Editing an antibody Fv against a metal-sulfur cluster assembly factor

The starting design was an antibody Fv that lay across several loops of the target, a metal-sulfur cluster assembly factor. All structures here were computed, and every verdict on binding was derived from them rather than measured.

Target sequence: MSTLSLPSEAEVREALKTVYDPEIGINIVDLGLIYDVEVQEAGLVDINMTLTTPGCPLSHVIGEQVREALEGMPGITDVKLNLVWTPSWNPTMMSEDAKMELGMDQY

Starting design: VH: QVQLQQSAAELARPGASVKMSCKASGYSPTPKYIHWIKQRPGQGLEWIGYIILEYGVTEYNQKFRDKTTLTADKSSSTAYMQLSSLTSEDSAVYYCARRDVVLNLFLYWGQGTLVTVSA VL: QAVVTQESALTTSPGETVTLTCRSSTGAITDLHLPNWVQEKPDHLFTGLIGGHGLRAPGVPARFSGSLIGDKAALTITGAQTEDEAIYFCALRLGQTTVFGGGTKLTVL

Predicted complex (target, then binder):
Amino acid sequence: MSTLSLPSEAEVREALKTVYDPEIGINIVDLGLIYDVEVQEAGLVDINMTLTTPGCPLSHVIGEQVREALEGMPGITDVKLNLVWTPSWNPTMMSEDAKMELGMDQY
Amino acid sequence: QVQLQQSAAELARPGASVKMSCKASGYSPTPKYIHWIKQRPGQGLEWIGYIILEYGVTEYNQKFRDKTTLTADKSSSTAYMQLSSLTSEDSAVYYCARRDVVLNLFLYWGQGTLVTVSA
Amino acid sequence: QAVVTQESALTTSPGETVTLTCRSSTGAITDLHLPNWVQEKPDHLFTGLIGGHGLRAPGVPARFSGSLIGDKAALTITGAQTEDEAIYFCALRLGQTTVFGGGTKLTVL
Repeated sequence: MSTLSLPSEAEVREALKTVYDPEIGINIVDLGLIYDVEVQEAGLVDINMTLTTPGCPLSHVIGEQVREALEGMPGITDVKLNLVWTPSWNPTMMSEDAKMELGMDQY
Repeated sequence: QVQLQQSAAELARPGASVKMSCKASGYSPTPKYIHWIKQRPGQGLEWIGYIILEYGVTEYNQKFRDKTTLTADKSSSTAYMQLSSLTSEDSAVYYCARRDVVLNLFLYWGQGTLVTVSA
Repeated sequence: QAVVTQESALTTSPGETVTLTCRSSTGAITDLHLPNWVQEKPDHLFTGLIGGHGLRAPGVPARFSGSLIGDKAALTITGAQTEDEAIYFCALRLGQTTVFGGGTKLTVL
């Protein structure tokens, strides 16, 4: 007997690796833009995330892509996306792979 | 390395238009934000706006919206700025500068294009 | 319209520590204003030093550092050298626009 289970936080973060920052061209997880992920019982995914530049005119594109990436996952019914500014993002928050790709590994 | 080469100085009359260029060379893994900055003699710097070379997306300082037009030619890696309806207040050196999007820094600057408007 | 203010001139000596400041008419400067520090040397030679996230550009000497001090952004040169004689501009993102300061002429005697 199979049951439909909710995705884990790790599975949500993996799905979010398909979403790219349009300015930098690196996925939002490897950029360190995802601060918190919570998967709630009714299938609501609650996300705290930031941007590399506050007030970026392309930020709505990222939000749309996050919703598209997650709403297709089994068990997810809704996505709550919260833009937060504390702590402010900086390049040291990137994964080592992202830093190497951008020539930033000295930071 | 990364260089921004700007076009030669311009001498123009009031009411005319001039178009200057900024050619970007050198590899960048990120999109090239080409910013334009005005410096009048003995004065500081004024930000005009930017264009993203690869996408043609622009942003203008509202003060310059009716004065300036920013365009780009991706195949030649060149950004352009046109100044219209010239007055003596447009006499200045105009710089292009490349913003590094990760450091968020005006990292590399062109040598400037002097525009002189005289009757 | 927002105004960004810097000291017009500062004088220091080789080996001394000097701090240049940058103030906004809109209020306290925060990380979200992305303070930039840019150096102008003679014949209009501009280079970026410290980016909006507080990091030095590649190749910039470690004696240069950026910080926030009180309501201001600051550029500190620890152990100034004669080649540091230049004009230093700060720039802030205020809303959707960038605003440059008037520049500080640093003399190193």

Numbering runs sequentially along each chain. Heavy-chain P31, Y33 and R99 gathered around target E23, while heavy-chain V102 and L103 between them covered target I24, P91, M104 and Y107. Light-chain L32 rested on target P54 and W85, and light-chain H53, L55 and R56 faced target W89 to P91 and Y107. Each mutant was built on, and compared with, the best design so far, called the template.

1. Light-chain L55F was examined, and predicted binding was diminished by it. The phenylalanine kept the leucine's packing on target P91 and Y107 and reached T92, but light-chain H53 lost contact with target P91. The ring may have suited this spot less well than leucine did.

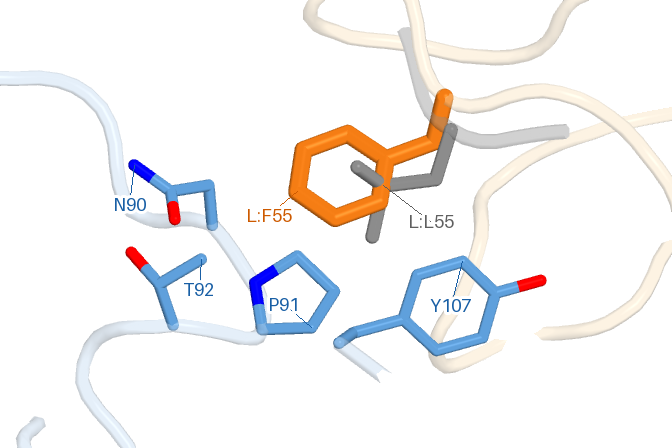
Light-chain L55F near target P91, T92 and Y107, with the old side chain gray, the new one orange and target residues blue. Here and below, any dashes link polar atoms that lie close in one sampled model; the description keeps to bonds found in a majority of the models.

2. Heavy-chain Y33R appeared to impair predicted binding. Tyrosine had both hydrogen-bonded to target E23 and packed against it, whereas arginine offered only a salt bridge. Light-chain H53 also lost packing on target W89 and P91. An exposed charge pair was probably a poor trade for the ring and its hydroxyl.

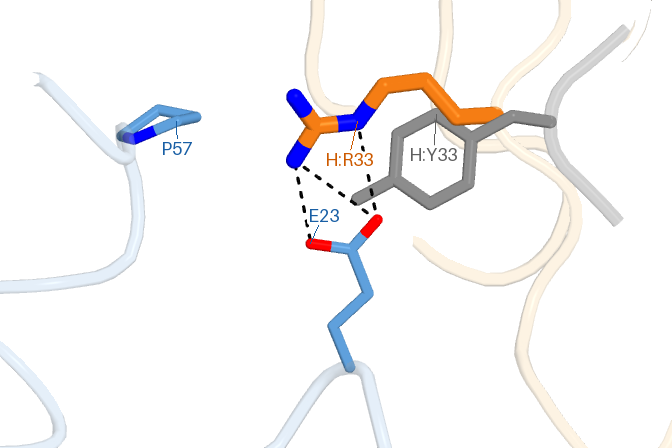
Heavy-chain Y33R with target E23 and P57.

3. After heavy-chain P31V, the binder was predicted to bind tighter. Valine kept the packing on target E23 and added a backbone-to-backbone hydrogen bond with it, plausibly because valine has the amide hydrogen that proline lacks. Heavy-chain Y55 hydrogen-bonded to the target P22 backbone and packed on target L58, and heavy-chain V57 met target P57, although the P22 and P57 contacts had also appeared in both earlier mutants. This became the template.

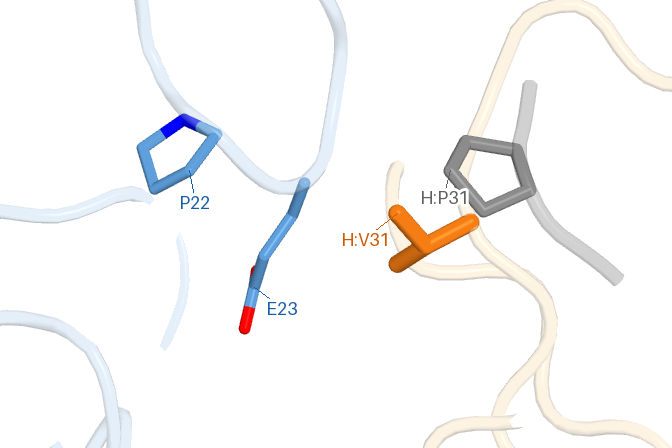
Heavy-chain P31V with target P22 and E23.

4. Light-chain R93W made the modelled binder stick to the target more tightly. Arginine had only grazed target T53, P54 and G55, and tryptophan only grazed P54. A hydrogen bond to the target T52 backbone passed from heavy-chain N104 to light-chain H53. These contacts did not clearly explain the gain, but the edit was carried forward.

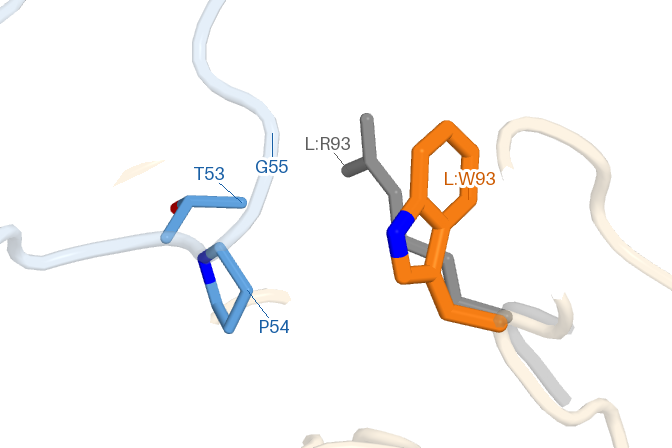
Light-chain R93W with target T53, P54 and G55.

5. The binder was modified through heavy-chain V31T+Y55I, and its predicted affinity fell sharply. Threonine made no stable contact, giving up both the backbone bond and the packing at target E23. Isoleucine still touched target L58 but had no hydroxyl for the P22 backbone. Two hydrogen bonds to one target loop thus disappeared together, and the cost could not be divided between the edits.

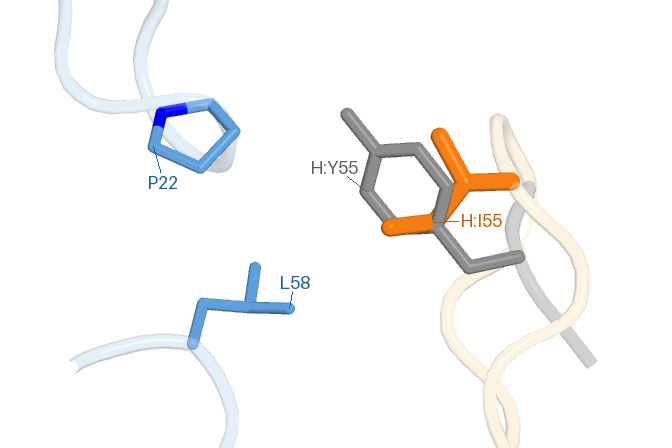
Heavy-chain Y55I with target P22 and L58.

6. Heavy-chain R99S, placed in the template, seemed unfavorable to predicted binding. The arginine by then merely brushed target T53, and serine made no lasting contact. However, heavy-chain V102 and L103 lost packing on target P91 and Y107, respectively, suggesting that the arginine helped support their loop.

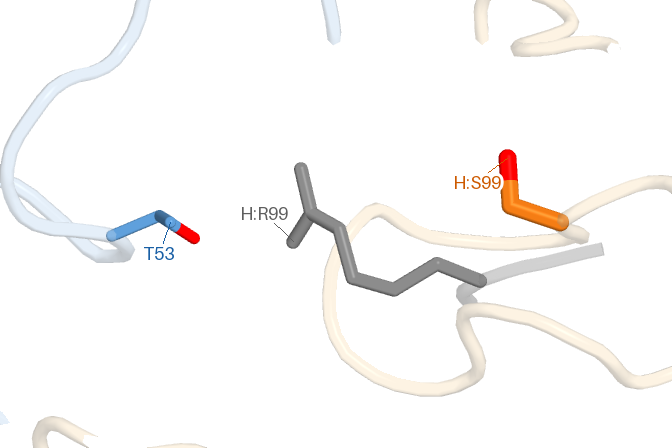
Heavy-chain R99S with target T53.

7. Light-chain L32I+L34V was examined, and it diminished predicted binding. Valine preserved position 34's contact with target P54, but isoleucine only skimmed target P54 and W85, where leucine had packed. Light-chain D31 also lost its hydrogen bond to target S88, which light-chain H53 took up. The looser fit at position 32 was a plausible cause, though neither edit was tested alone.

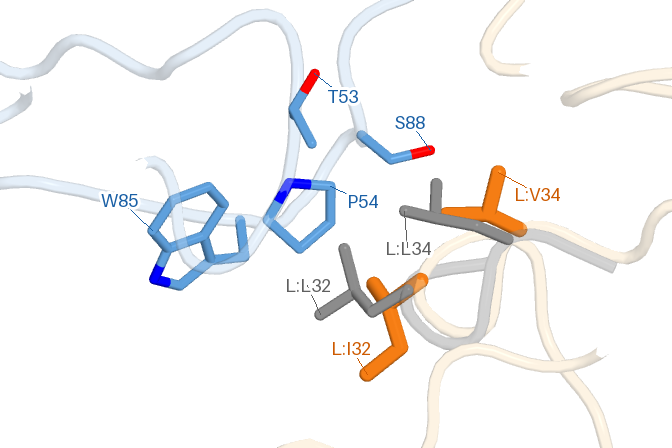
Light-chain L32I+L34V with target T53, P54, W85 and S88.

8. Heavy-chain N104R appeared to have little effect on predicted binding. Arginine exchanged the asparagine's hydrogen bond to target T53 for bonds to the target T52 and W89 backbones, and packed on W89. Light-chain H53 meanwhile lost its own bond to target T52, and light-chain L34 shifted from target P54 to T53. Gains and losses may have cancelled, and the template was kept.

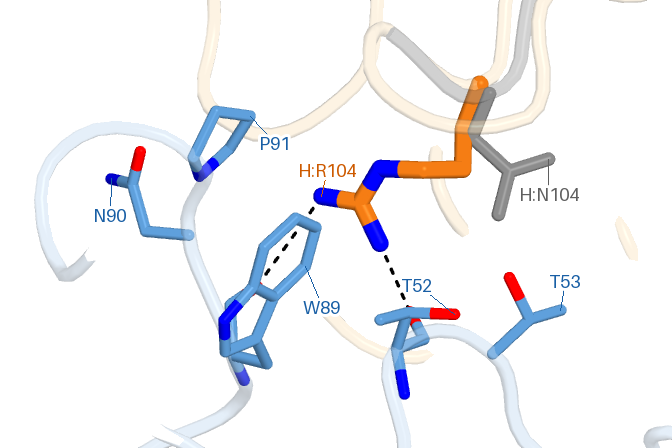
Heavy-chain N104R with target T52, T53 and W89.

9. After heavy-chain V57E+L103M, the binder was expected to bind more loosely. Glutamate abandoned the valine's packing on target P57, a nonpolar surface with little to offer a charge. Flexible methionine made only marginal contact with target M104 and Y107, against which leucine had packed. Either loss could have contributed.

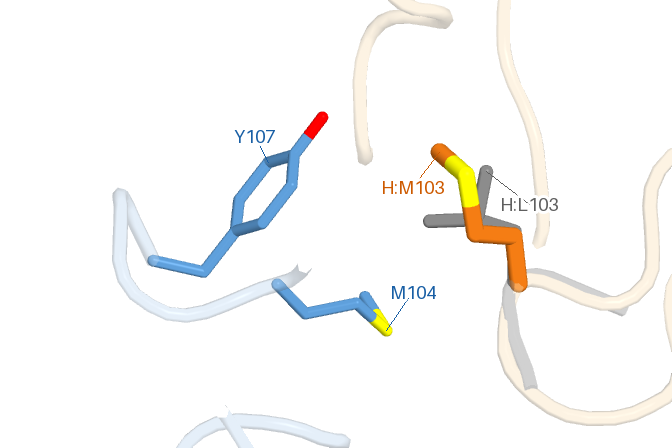
Heavy-chain L103M with target M104 and Y107.

10. Put simply, heavy-chain V57I plus light-chain L34Q made the binder stick more tightly in the prediction. Isoleucine, one carbon larger than valine, kept target P57 and also reached L58. Glutamine packed on target P54 as leucine had, while heavy-chain N104 lost its hydrogen bond to target T53. Fuller coverage of the nonpolar patch was a reasonable explanation, but the edits were not separated. Both entered the template.

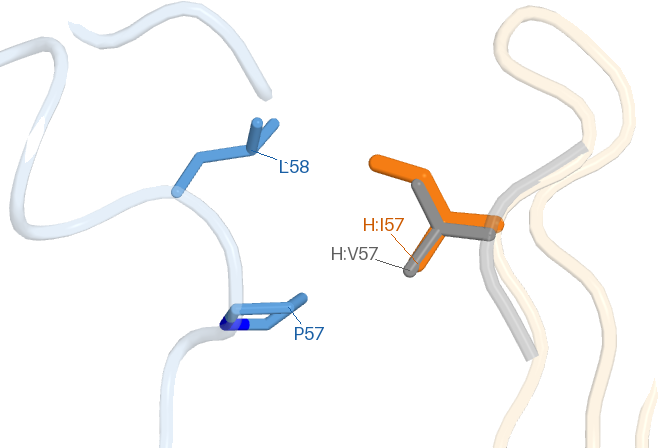
Heavy-chain V57I with target P57 and L58.

11. With heavy-chain Y50I plus light-chain L32M, predicted affinity fell steeply. Isoleucine packed on target P57, which tyrosine had hardly reached. Methionine left the leucine's site on target P54 and W85, making a backbone hydrogen bond to target S88 instead. The whole binder shifted, and heavy-chain V31 and Y33 both lost their hydrogen bonds to target E23. The new packing apparently could not compensate, and which edit drove the shift was unresolved.

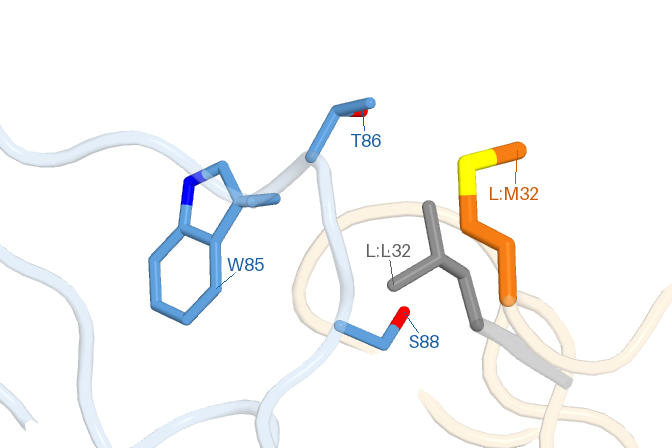
Light-chain L32M with target W85, T86 and S88, with the old binder laid onto the new pose.

12. Light-chain L55I, introduced into the template, was predicted to be unfavorable to binding. Isoleucine packed on target P91 and Y107 just as leucine had, but heavy-chain L103 lost contact with target Y107. Moving the side-chain branch closer to the backbone may have disturbed a site shared by both chains.

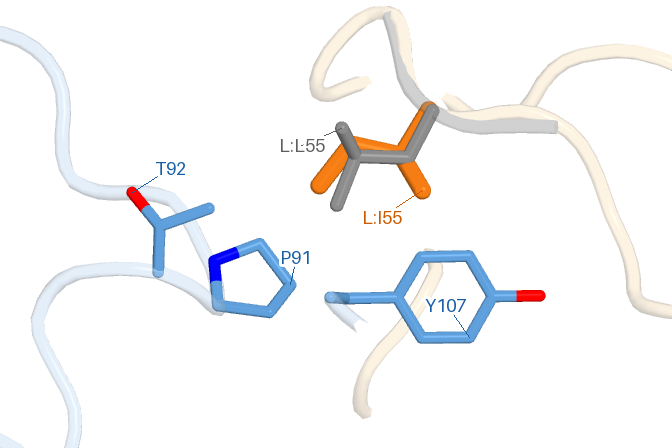
Light-chain L55I with target P91, T92 and Y107.

13. Heavy-chain L103P was examined, and computed binding was weakened by it. Proline retained target M104 but no longer reached Y107. Neighboring heavy-chain V102 left target P91 for T52, W89 and L102, and light-chain Q34 lost target P54. The short, rigid residue probably reshaped the loop as well as uncovering the tyrosine.

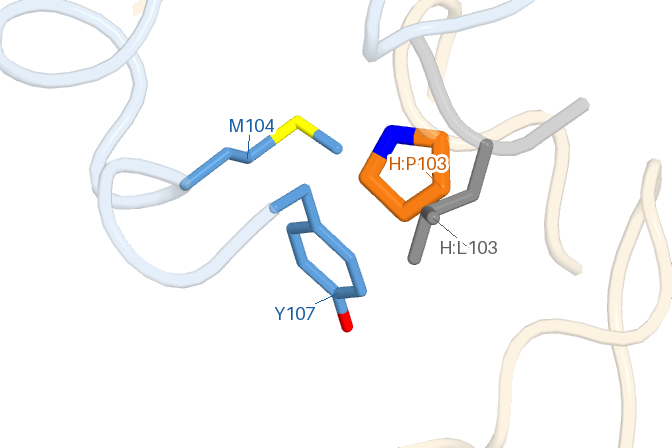
Heavy-chain L103P with target M104 and Y107.

14. Light-chain L55W appeared to impair modelled binding. Like phenylalanine, tryptophan added target T92 to the contacts with P91 and Y107, and light-chain P58 now touched target Y107 too. Heavy-chain V102, however, lost target P91. Each lone replacement of this leucine had cost a neighbor its packing, suggesting that shape mattered more than added surface.

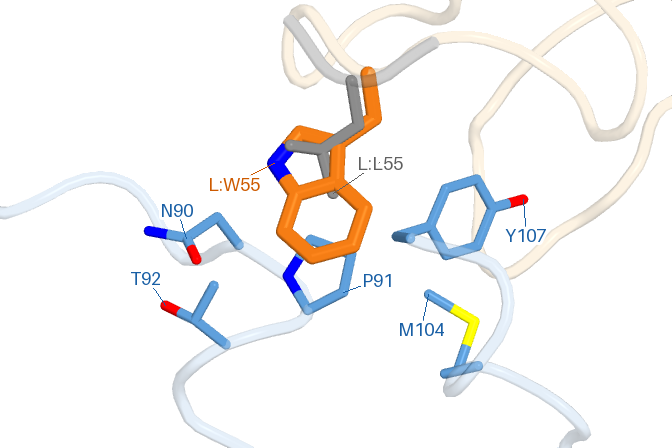
Light-chain L55W with target P91, T92, M104 and Y107.

15. After heavy-chain Y55W plus light-chain L55R, the binder was predicted to bind far more loosely. Tryptophan packed on target P22 and L58 but lacked the tyrosine's hydrogen bond to the P22 backbone. Arginine gave up the leucine's packing on target P91 and only grazed T92 and Y107. A lost hydrogen bond and a charge at a nonpolar site could both have contributed.

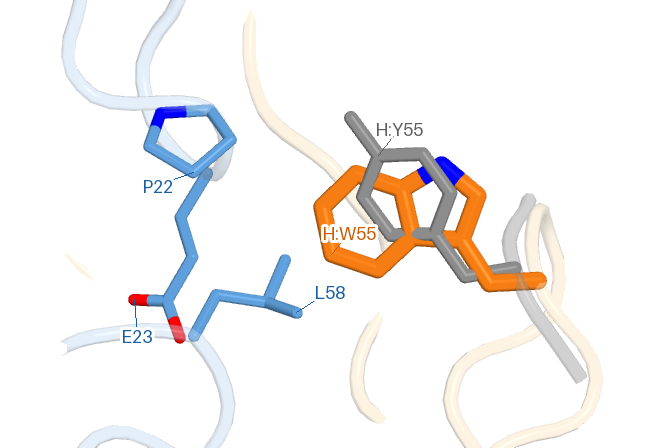
Heavy-chain Y55W with target P22, E23 and L58.

The best design was mutant 10, carrying heavy-chain P31V+V57I and light-chain L34Q+R93W. It was predicted to bind far better than the starting design, with a confidently modelled interface.

Final design: VH: QVQLQQSAAELARPGASVKMSCKASGYSPTVKYIHWIKQRPGQGLEWIGYIILEYGITEYNQKFRDKTTLTADKSSSTAYMQLSSLTSEDSAVYYCARRDVVLNLFLYWGQGTLVTVSA VL: QAVVTQESALTTSPGETVTLTCRSSTGAITDLHQPNWVQEKPDHLFTGLIGGHGLRAPGVPARFSGSLIGDKAALTITGAQTEDEAIYFCALWLGQTTVFGGGTKLTVL

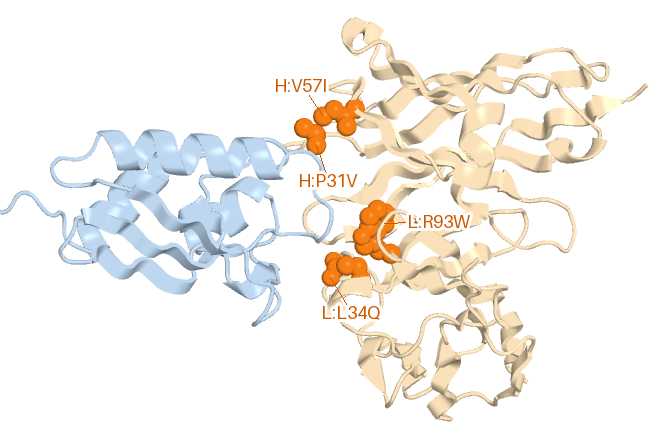
The final complex, with the target pale blue, the binder pale orange and side chains that differ from the start as orange spheres.

Against this target, the predictions favored hydrogen bonds to the P22–E23 loop combined with well-fitted aliphatic packing elsewhere. That loop was best served by valine at heavy-chain 31, bonding through its backbone, and by tyrosines at heavy-chain 33 and 55. Target P57 and L58 suited isoleucine at heavy-chain 57, and target P54 and W85 suited leucine at light-chain 32, although the evidence for heavy-chain 55 and 57 and light-chain 32 came from paired edits. The patch formed by target P91, M104 and Y107 favored leucines at heavy-chain 103 and light-chain 55. Arginine at heavy-chain 99 and tryptophan at light-chain 93 were preferred despite little direct contact, and heavy-chain 104 accepted either asparagine or arginine.

The predictions argued against proline at heavy-chain 31 or 103, aromatic rings or isoleucine at light-chain 55, and trading the tyrosine at heavy-chain 33 for a salt bridge. Mutants that put a charge in place of nonpolar packing, or lost the hydrogen bonds to the target P22–E23 loop, also fared worse.